# An antibody Fv against the sulfur reduction protein DsrE

The surface that this antibody Fv covered on DsrE, a sulfur reduction protein from Acholeplasmataceae, was a patch of helices and loops where hydrophobic side chains lay beside acidic and basic ones.

Target sequence: MKVLFHIDEISKWSLLSANIKNILKENPSLSVSVVANAEAVDLFATQISLEKNVTYFVCNNALTSRKIDKTKLVSNIEITPSGVYKILLLQEEGYKYIKP

Starting design: VH: QVQLVQSGAEVKKPGSSVKVSCKASGGSFSSYFISWVRQAPGQGLEWMGWIIIPAGGANYAQKFQGRVIITADESSNTAYMELNSLKSEDTAVYYCAKNLFIKGSDGDRLYLRAFDIWGQGTMVTVSS VL: DIVLTQTPLSLPVSLGDQASISCRSSQSLLYSDGDNYLHWYLQKPGQSPKLLIYKASNRASGVPDRFSGSGSGTDFTLKISRVEAEDLGVYFCSQDVLRTTATFGAGTKLELK

The predicted pose of the binder on its target:
Amino acid sequence: MKVLFHIDEISKWSLLSANIKNILKENPSLSVSVVANAEAVDLFATQISLEKNVTYFVCNNALTSRKIDKTKLVSNIEITPSGVYKILLLQEEGYKYIKP
Amino acid sequence: QVQLVQSGAEVKKPGSSVKVSCKASGGSFSSYFISWVRQAPGQGLEWMGWIIIPAGGANYAQKFQGRVIITADESSNTAYMELNSLKSEDTAVYYCAKNLFIKGSDGDRLYLRAFDIWGQGTMVTVSS
Amino acid sequence: DIVLTQTPLSLPVSLGDQASISCRSSQSLLYSDGDNYLHWYLQKPGQSPKLLIYKASNRASGVPDRFSGSGSGTDFTLKISRVEAEDLGVYFCSQDVLRTTATFGAGTKLELK
């Protein structure tokens, strides 16, 4: 099974992190991806802790519009040209969409 | 209205550490962007770094990387700045300040490193 | 790093004068969104800094309309149309055109003749 979490608000980070931990506790073999767009991309310009074995996609359009220096992004993330389009592509790959 | 209240003045010896607190209160938002800025006596302002409450992610100015640790306690809406290996040139007033939010071109909130709310300042004196 | 140079370092005035303070940047502060990421503060003696102008020309909440900011790219000006006693203090410019750093000018002291 594959699950896609979508975050677009900074205030949802703690809830997102808890949701990921809980779902991986229920099923450790889940493929978990996160797509961040809008204001949530700001989080990735800080030294936040990322969940192990989770793929994080960060929207480039949002990074550019928000003047974020990509060289200062936290390690182990992937920049995607458009967060919305990445959400579409992941759902076409069979990911189930969850927005916390 | 958001208010920032800082811990009191401290006198420290060279080589020690200091930890200044900054409690945010008021406002209806669930997150705060808090920067730390210092000012040596008779000098200008120097940005040290910032943190997002509640997420707890921090980022630092290059000059302070490795000596400063900025943390947060989301349950109390308090940010902390800890400066290690203190020297006499670290004698300064330390401010916490909240980033201004404006509406971005996409309709989302955009924060600036323009600080609309400041704490009262915390004097840290480093002397033998 | 981007260096901000303020002139003059000291500006003696009489109450009621117009005052003008310059901030020059070593690099353009104009971002691709068309905005200039330069800000102005006033710090009165013994007080925390107070934001006056953000993004070159926008007055912060509660700031009187006698304060105005102008400029683009590398050259910026803060003007006070009629100086009042409460306007005395040190004025700082700052920039955050790149989100990884914020820097401040050295300040301009506005003081009575």

All structures and outcomes here came from computational prediction of the interface, not from measurement. Residues are numbered sequentially along each chain, not by an antibody scheme. In each round, a script made substitutions in the template, the best design up to that point.

1. Heavy-chain D106E + R109E + light-chain D96R was predicted to be harmful. Heavy-chain Arg109 had formed a salt bridge with target Glu39, light-chain Asp96 had a backbone hydrogen bond to target Lys67, and heavy-chain Asp106 only grazed target Ser65. The variant could not be placed reliably, but both charge reversals may have introduced repulsion.

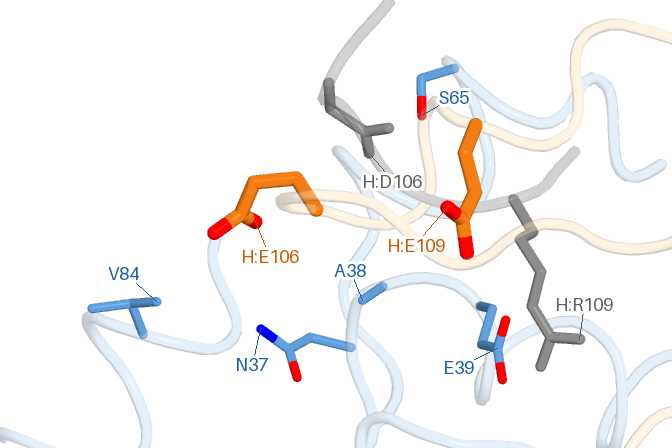
Heavy-chain R109E + D106E overlaid on the template's pose near target Glu39 and Ser65, with old side chains gray, new ones orange and target residues blue. Each close-up shows one of several predicted models, with close polar atoms joined by dashes; the text goes by what most predictions agree on, which may be fewer bonds.

2. With heavy-chain A55I + G57S + D106S, the modelled interface deteriorated. Heavy-chain Ala55 had rested against target Trp13, while Gly57 in the same loop skimmed target Thr46, Gln47 and Ile48. Larger residues may have crowded this loop, although no dependable pose emerged to show it.

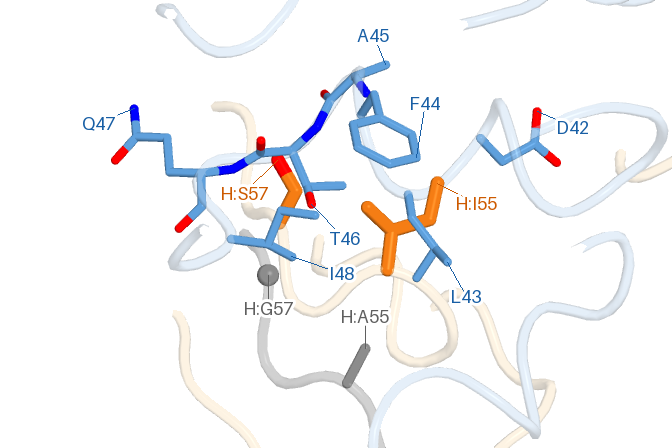
Heavy-chain A55I + G57S overlaid on the template's pose, beside target Asp42 through Ile48.

3. Heavy-chain G57L + light-chain Y37W was inferior by the score. Light-chain Tyr37 had lain against target Lys67. Both substitutions added bulk close to the target, but the variant's placement was uncertain and neither could be singled out.

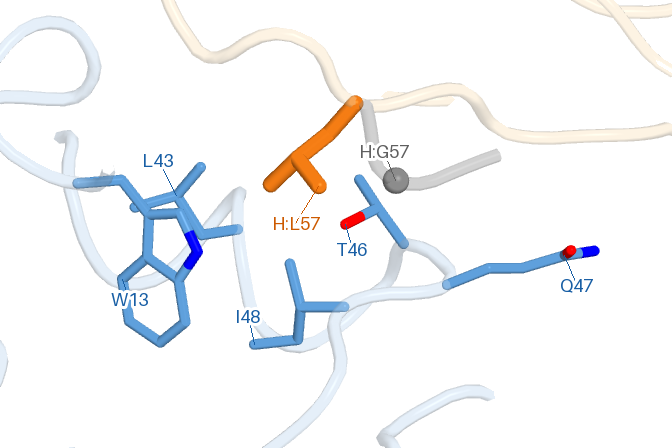
Heavy-chain G57L with target Trp13, Leu43 and Thr46 through Ile48.

4. Light-chain T100E was predicted to boost binding and entered the template. Like threonine, the glutamate touched target Asp69 and Lys72, and it added a hydrogen bond to the Asp69 backbone. That bond perhaps outweighed both the closeness of two negative charges and the loss of a hydrogen bond from heavy-chain Glu74 to target Ser14.

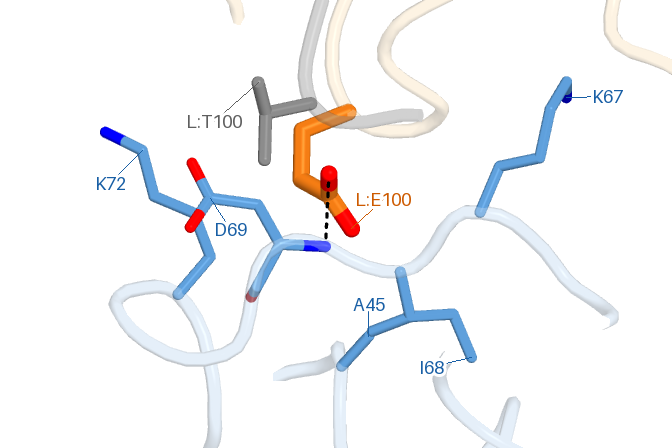
Light-chain T100E with target Asp69 and Lys72.

5. The predicted effect of heavy-chain G57Y + light-chain R99T was strongly negative. Light-chain Arg99 had hydrogen-bonded to the backbones of target Arg66 and Lys67 and leaned on the lysine. No trustworthy pose remained; threonine may have lacked the reach, or tyrosine the room.

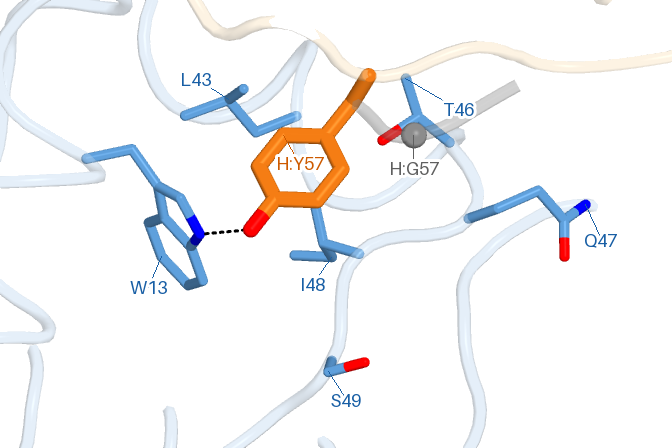
Heavy-chain G57Y with target Trp13, Leu43 and Thr46 through Ser49.

6. Light-chain Y31L + Y37R + L98I was far inferior by the score. All three original residues had bordered target Lys67, the leucine only loosely, and light-chain Tyr31 had hydrogen-bonded to the backbone of target Thr64. Removing both aromatic rings plausibly left the lysine unsupported, though the new contacts were unresolved.

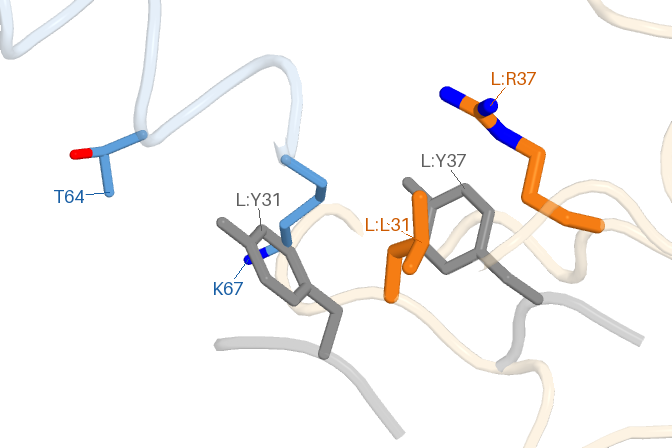
Light-chain Y31L + Y37R with target Thr64 and Lys67.

7. Heavy-chain S30Y + light-chain Y37H was predicted to diminish binding sharply. Heavy-chain Ser30 had only brushed target Ser11, so tyrosine may have been too large, or histidine may have supported target Lys67 poorly. Without a reliable pose, the cause stayed open.

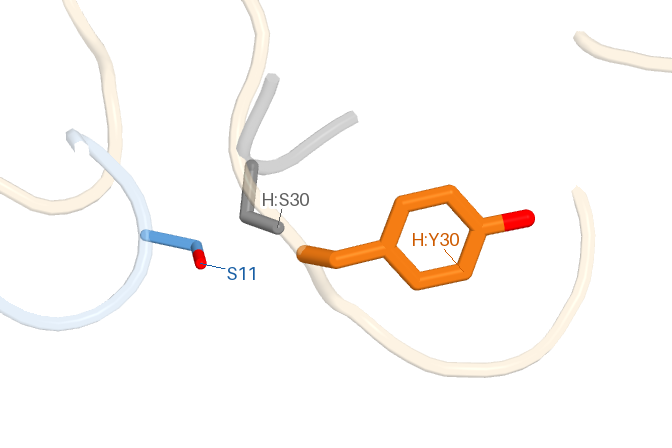
Heavy-chain S30Y with target Ser11.

8. With heavy-chain P54V + G104L + D108Q, the modelled interface improved, and all three were carried forward. Valine settled against target Ile10, which proline had scarcely reached. Glutamine turned a marginal contact into packing against target Ala38 and a hydrogen bond to the backbone of target Glu39. Heavy-chain position 104 made no lasting contact before or after, and light-chain Arg99 lost its bond to target Arg66. Valine and glutamine were thus the likelier contributors.

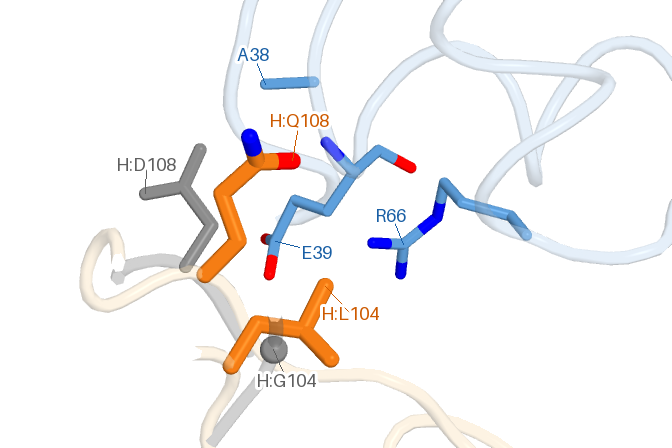
Heavy-chain D108Q + G104L with target Ala38, Glu39 and Arg66.

9. Light-chain Y31I + L98R had a negative predicted effect. Isoleucine still met target Lys67 but, lacking a hydroxyl, lost the hydrogen bond to target Thr64, and the arginine found no steady partner. Light-chain Asp96 also lost a salt bridge with target Lys67, and light-chain Glu100 its bond to target Asp69, suggesting a wider loosening.

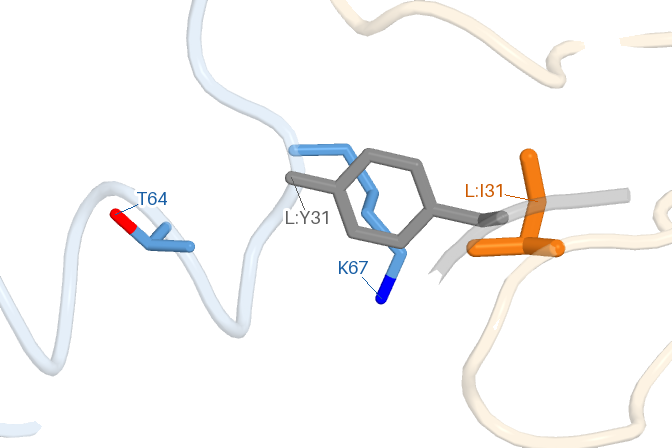
Light-chain Y31I with target Thr64 and Lys67.

10. Heavy-chain G57Y + R109K was predicted to be very harmful, and no credible pose was found. In this template, heavy-chain Arg109 bonded to target Arg66 through its own backbone. Lysine could in principle have preserved both that bond and the charge, so suspicion fell more on the tyrosine.

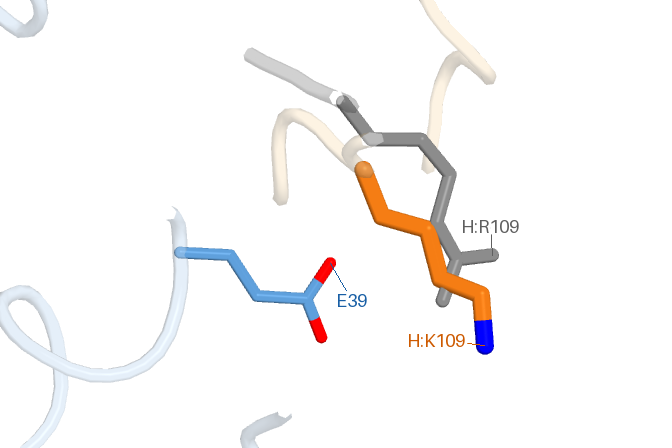
Heavy-chain R109K with target Glu39.

11. After heavy-chain I52H + Q108K, the modelled interface deteriorated severely. Heavy-chain Ile52 had nestled against target Asp42, Leu43 and Thr46, where a polar ring may have fitted badly. Lysine may also have forfeited glutamine's bond to target Glu39, but the pose was too uncertain to tell.

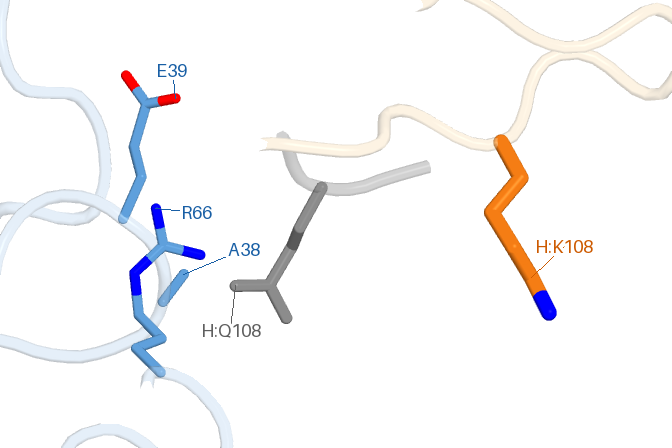
Heavy-chain Q108K overlaid on the template's pose, with target Ala38, Glu39 and Arg66.

12. Light-chain D96K was predicted to diminish binding greatly. The aspartate had held target Lys67 through a salt bridge and a backbone hydrogen bond. Although the new geometry was unresolved, repulsion between two lysines was a likely cause, consistent with the arginine tried here in round 1.

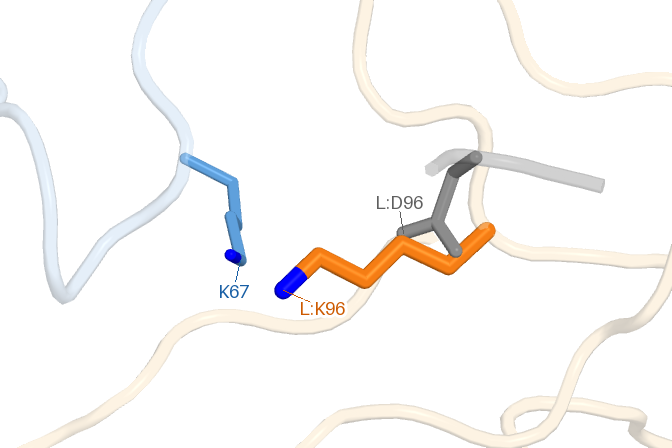
Light-chain D96K with target Lys67.

13. Light-chain Y37R was predicted to be harmless but no better, so the template stood. Arginine gave up tyrosine's contact with target Lys67. Among other shifts, light-chain Tyr31 moved its hydrogen bond from target Thr64 to Arg66, and heavy-chain Tyr111 reached target Ile10. Gains and losses apparently balanced, hinting that this substitution alone did not explain round 6, although the template had since changed.

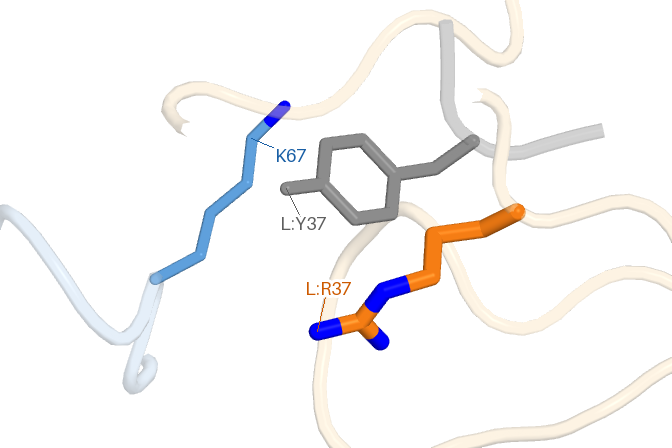
Light-chain Y37R with target Lys67.

14. Heavy-chain R109N + light-chain E100H was far superior by the score and became the template. Asparagine kept the backbone hydrogen bond to target Arg66, added one to target Glu39 and packed against that glutamate. Histidine lost the bond to target Asp69 but lay against target Ile68, Asp69 and Lys72 without a negative charge. Relief of repulsion and closer packing may both have helped, despite the loss of the salt bridge from light-chain Asp96 to target Lys67.

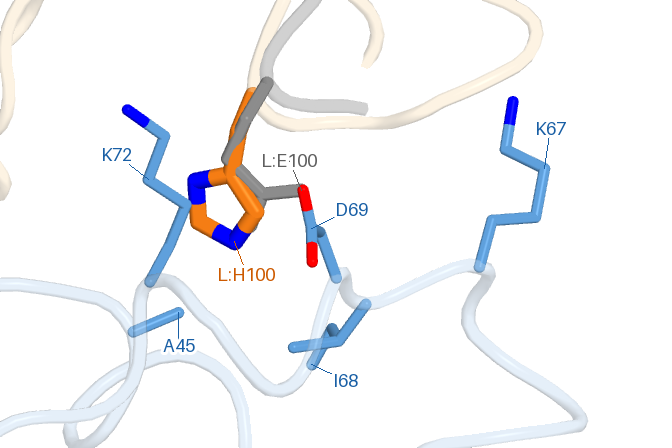
Light-chain E100H with target Ile68, Asp69 and Lys72.

15. Heavy-chain G56R + R113Q was predicted to be helpful and was retained. Neither position touched the target steadily, before or after, so direct contacts did not explain the gain. Elsewhere, light-chain Asp33 gained a salt bridge with target Lys67, heavy-chain Leu110 met target Arg66, and heavy-chain Tyr111 shifted from target Ile10 to Asp42.

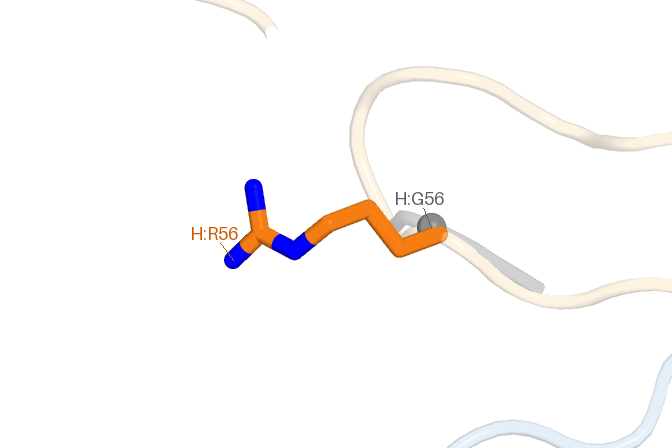
Heavy-chain G56R, with no target residue near enough to draw.

16. Heavy-chain Q108D was inferior by the score. Glutamine had packed against target Ala38 and hydrogen-bonded to target Arg66 and the Glu39 backbone; the restored aspartate hardly reached them. Salt bridges also rearranged around the light chain. This reversal isolated one substitution from round 8, suggesting that a longer, neutral hydrogen-bond donor suited the site beside acidic Glu39.

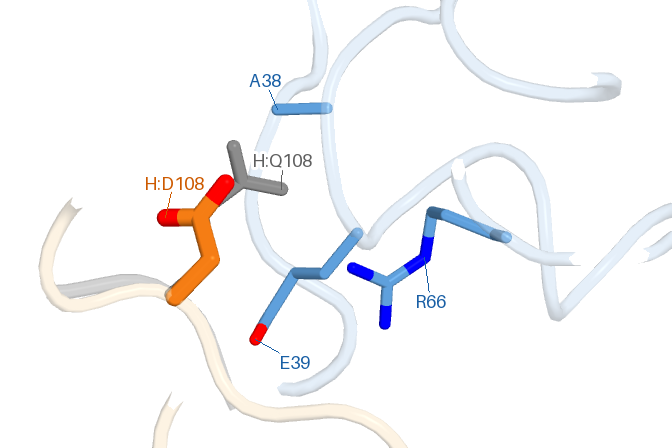
Heavy-chain Q108D with target Ala38, Glu39 and Arg66.

17. For heavy-chain V54N + G57N, the predicted effect was strongly negative, and the pose was indeterminate. One asparagine replaced a hydrophobic partner of target Ile10, and the other added a side chain beside target Thr46 through Ile48. Either could have been responsible.

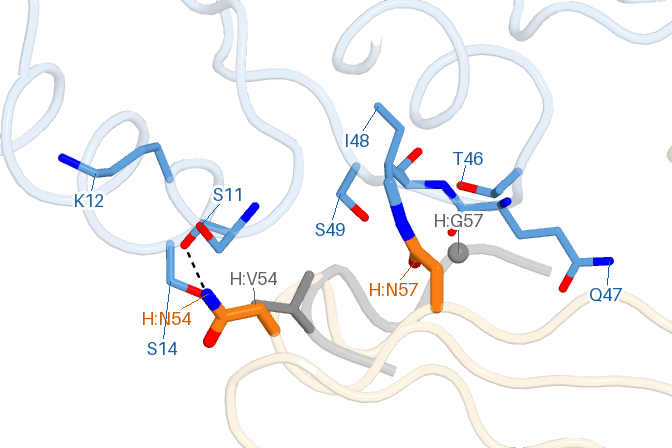
Heavy-chain G57N + V54N with target Ser11, Lys12, Ser14 and Thr46 through Ser49.

The best design came from round 15. It had a confidently predicted interface and was far superior to the start by the score, carrying heavy-chain P54V + G56R + G104L + D108Q + R109N + R113Q + light-chain T100H.

Final design: VH: QVQLVQSGAEVKKPGSSVKVSCKASGGSFSSYFISWVRQAPGQGLEWMGWIIIVARGANYAQKFQGRVIITADESSNTAYMELNSLKSEDTAVYYCAKNLFIKLSDGQNLYLQAFDIWGQGTMVTVSS VL: DIVLTQTPLSLPVSLGDQASISCRSSQSLLYSDGDNYLHWYLQKPGQSPKLLIYKASNRASGVPDRFSGSGSGTDFTLKISRVEAEDLGVYFCSQDVLRHTATFGAGTKLELK

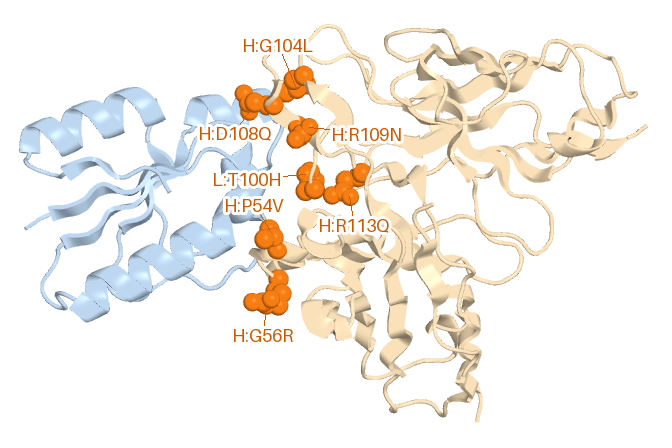
The final complex, with the target pale blue, the binder pale orange and side chains that differ from the start as orange spheres.

On one side of the site, the predictions favored hydrophobic cover: heavy-chain Phe33 and Val54 on target Ile10, heavy-chain Ala55 on target Trp13, and heavy-chain Trp50 and Ile52 around target Thr46. Near target Glu39 and Arg66, they favored neutral amides at heavy-chain 108 and 109, with direct evidence only for Gln108. Target Lys67 was surrounded by light-chain Tyr31, Asp33, Tyr37, Leu98 and Arg99, which supplied packing and an opposite charge, while light-chain His100 covered target Asp69 and Lys72.

The predictions disfavored a positive charge at light-chain 96 and aspartate at heavy-chain 108. Every variant that replaced heavy-chain Gly57 or light-chain Tyr31 also fell behind, which argued for keeping both, although neither was ever changed alone.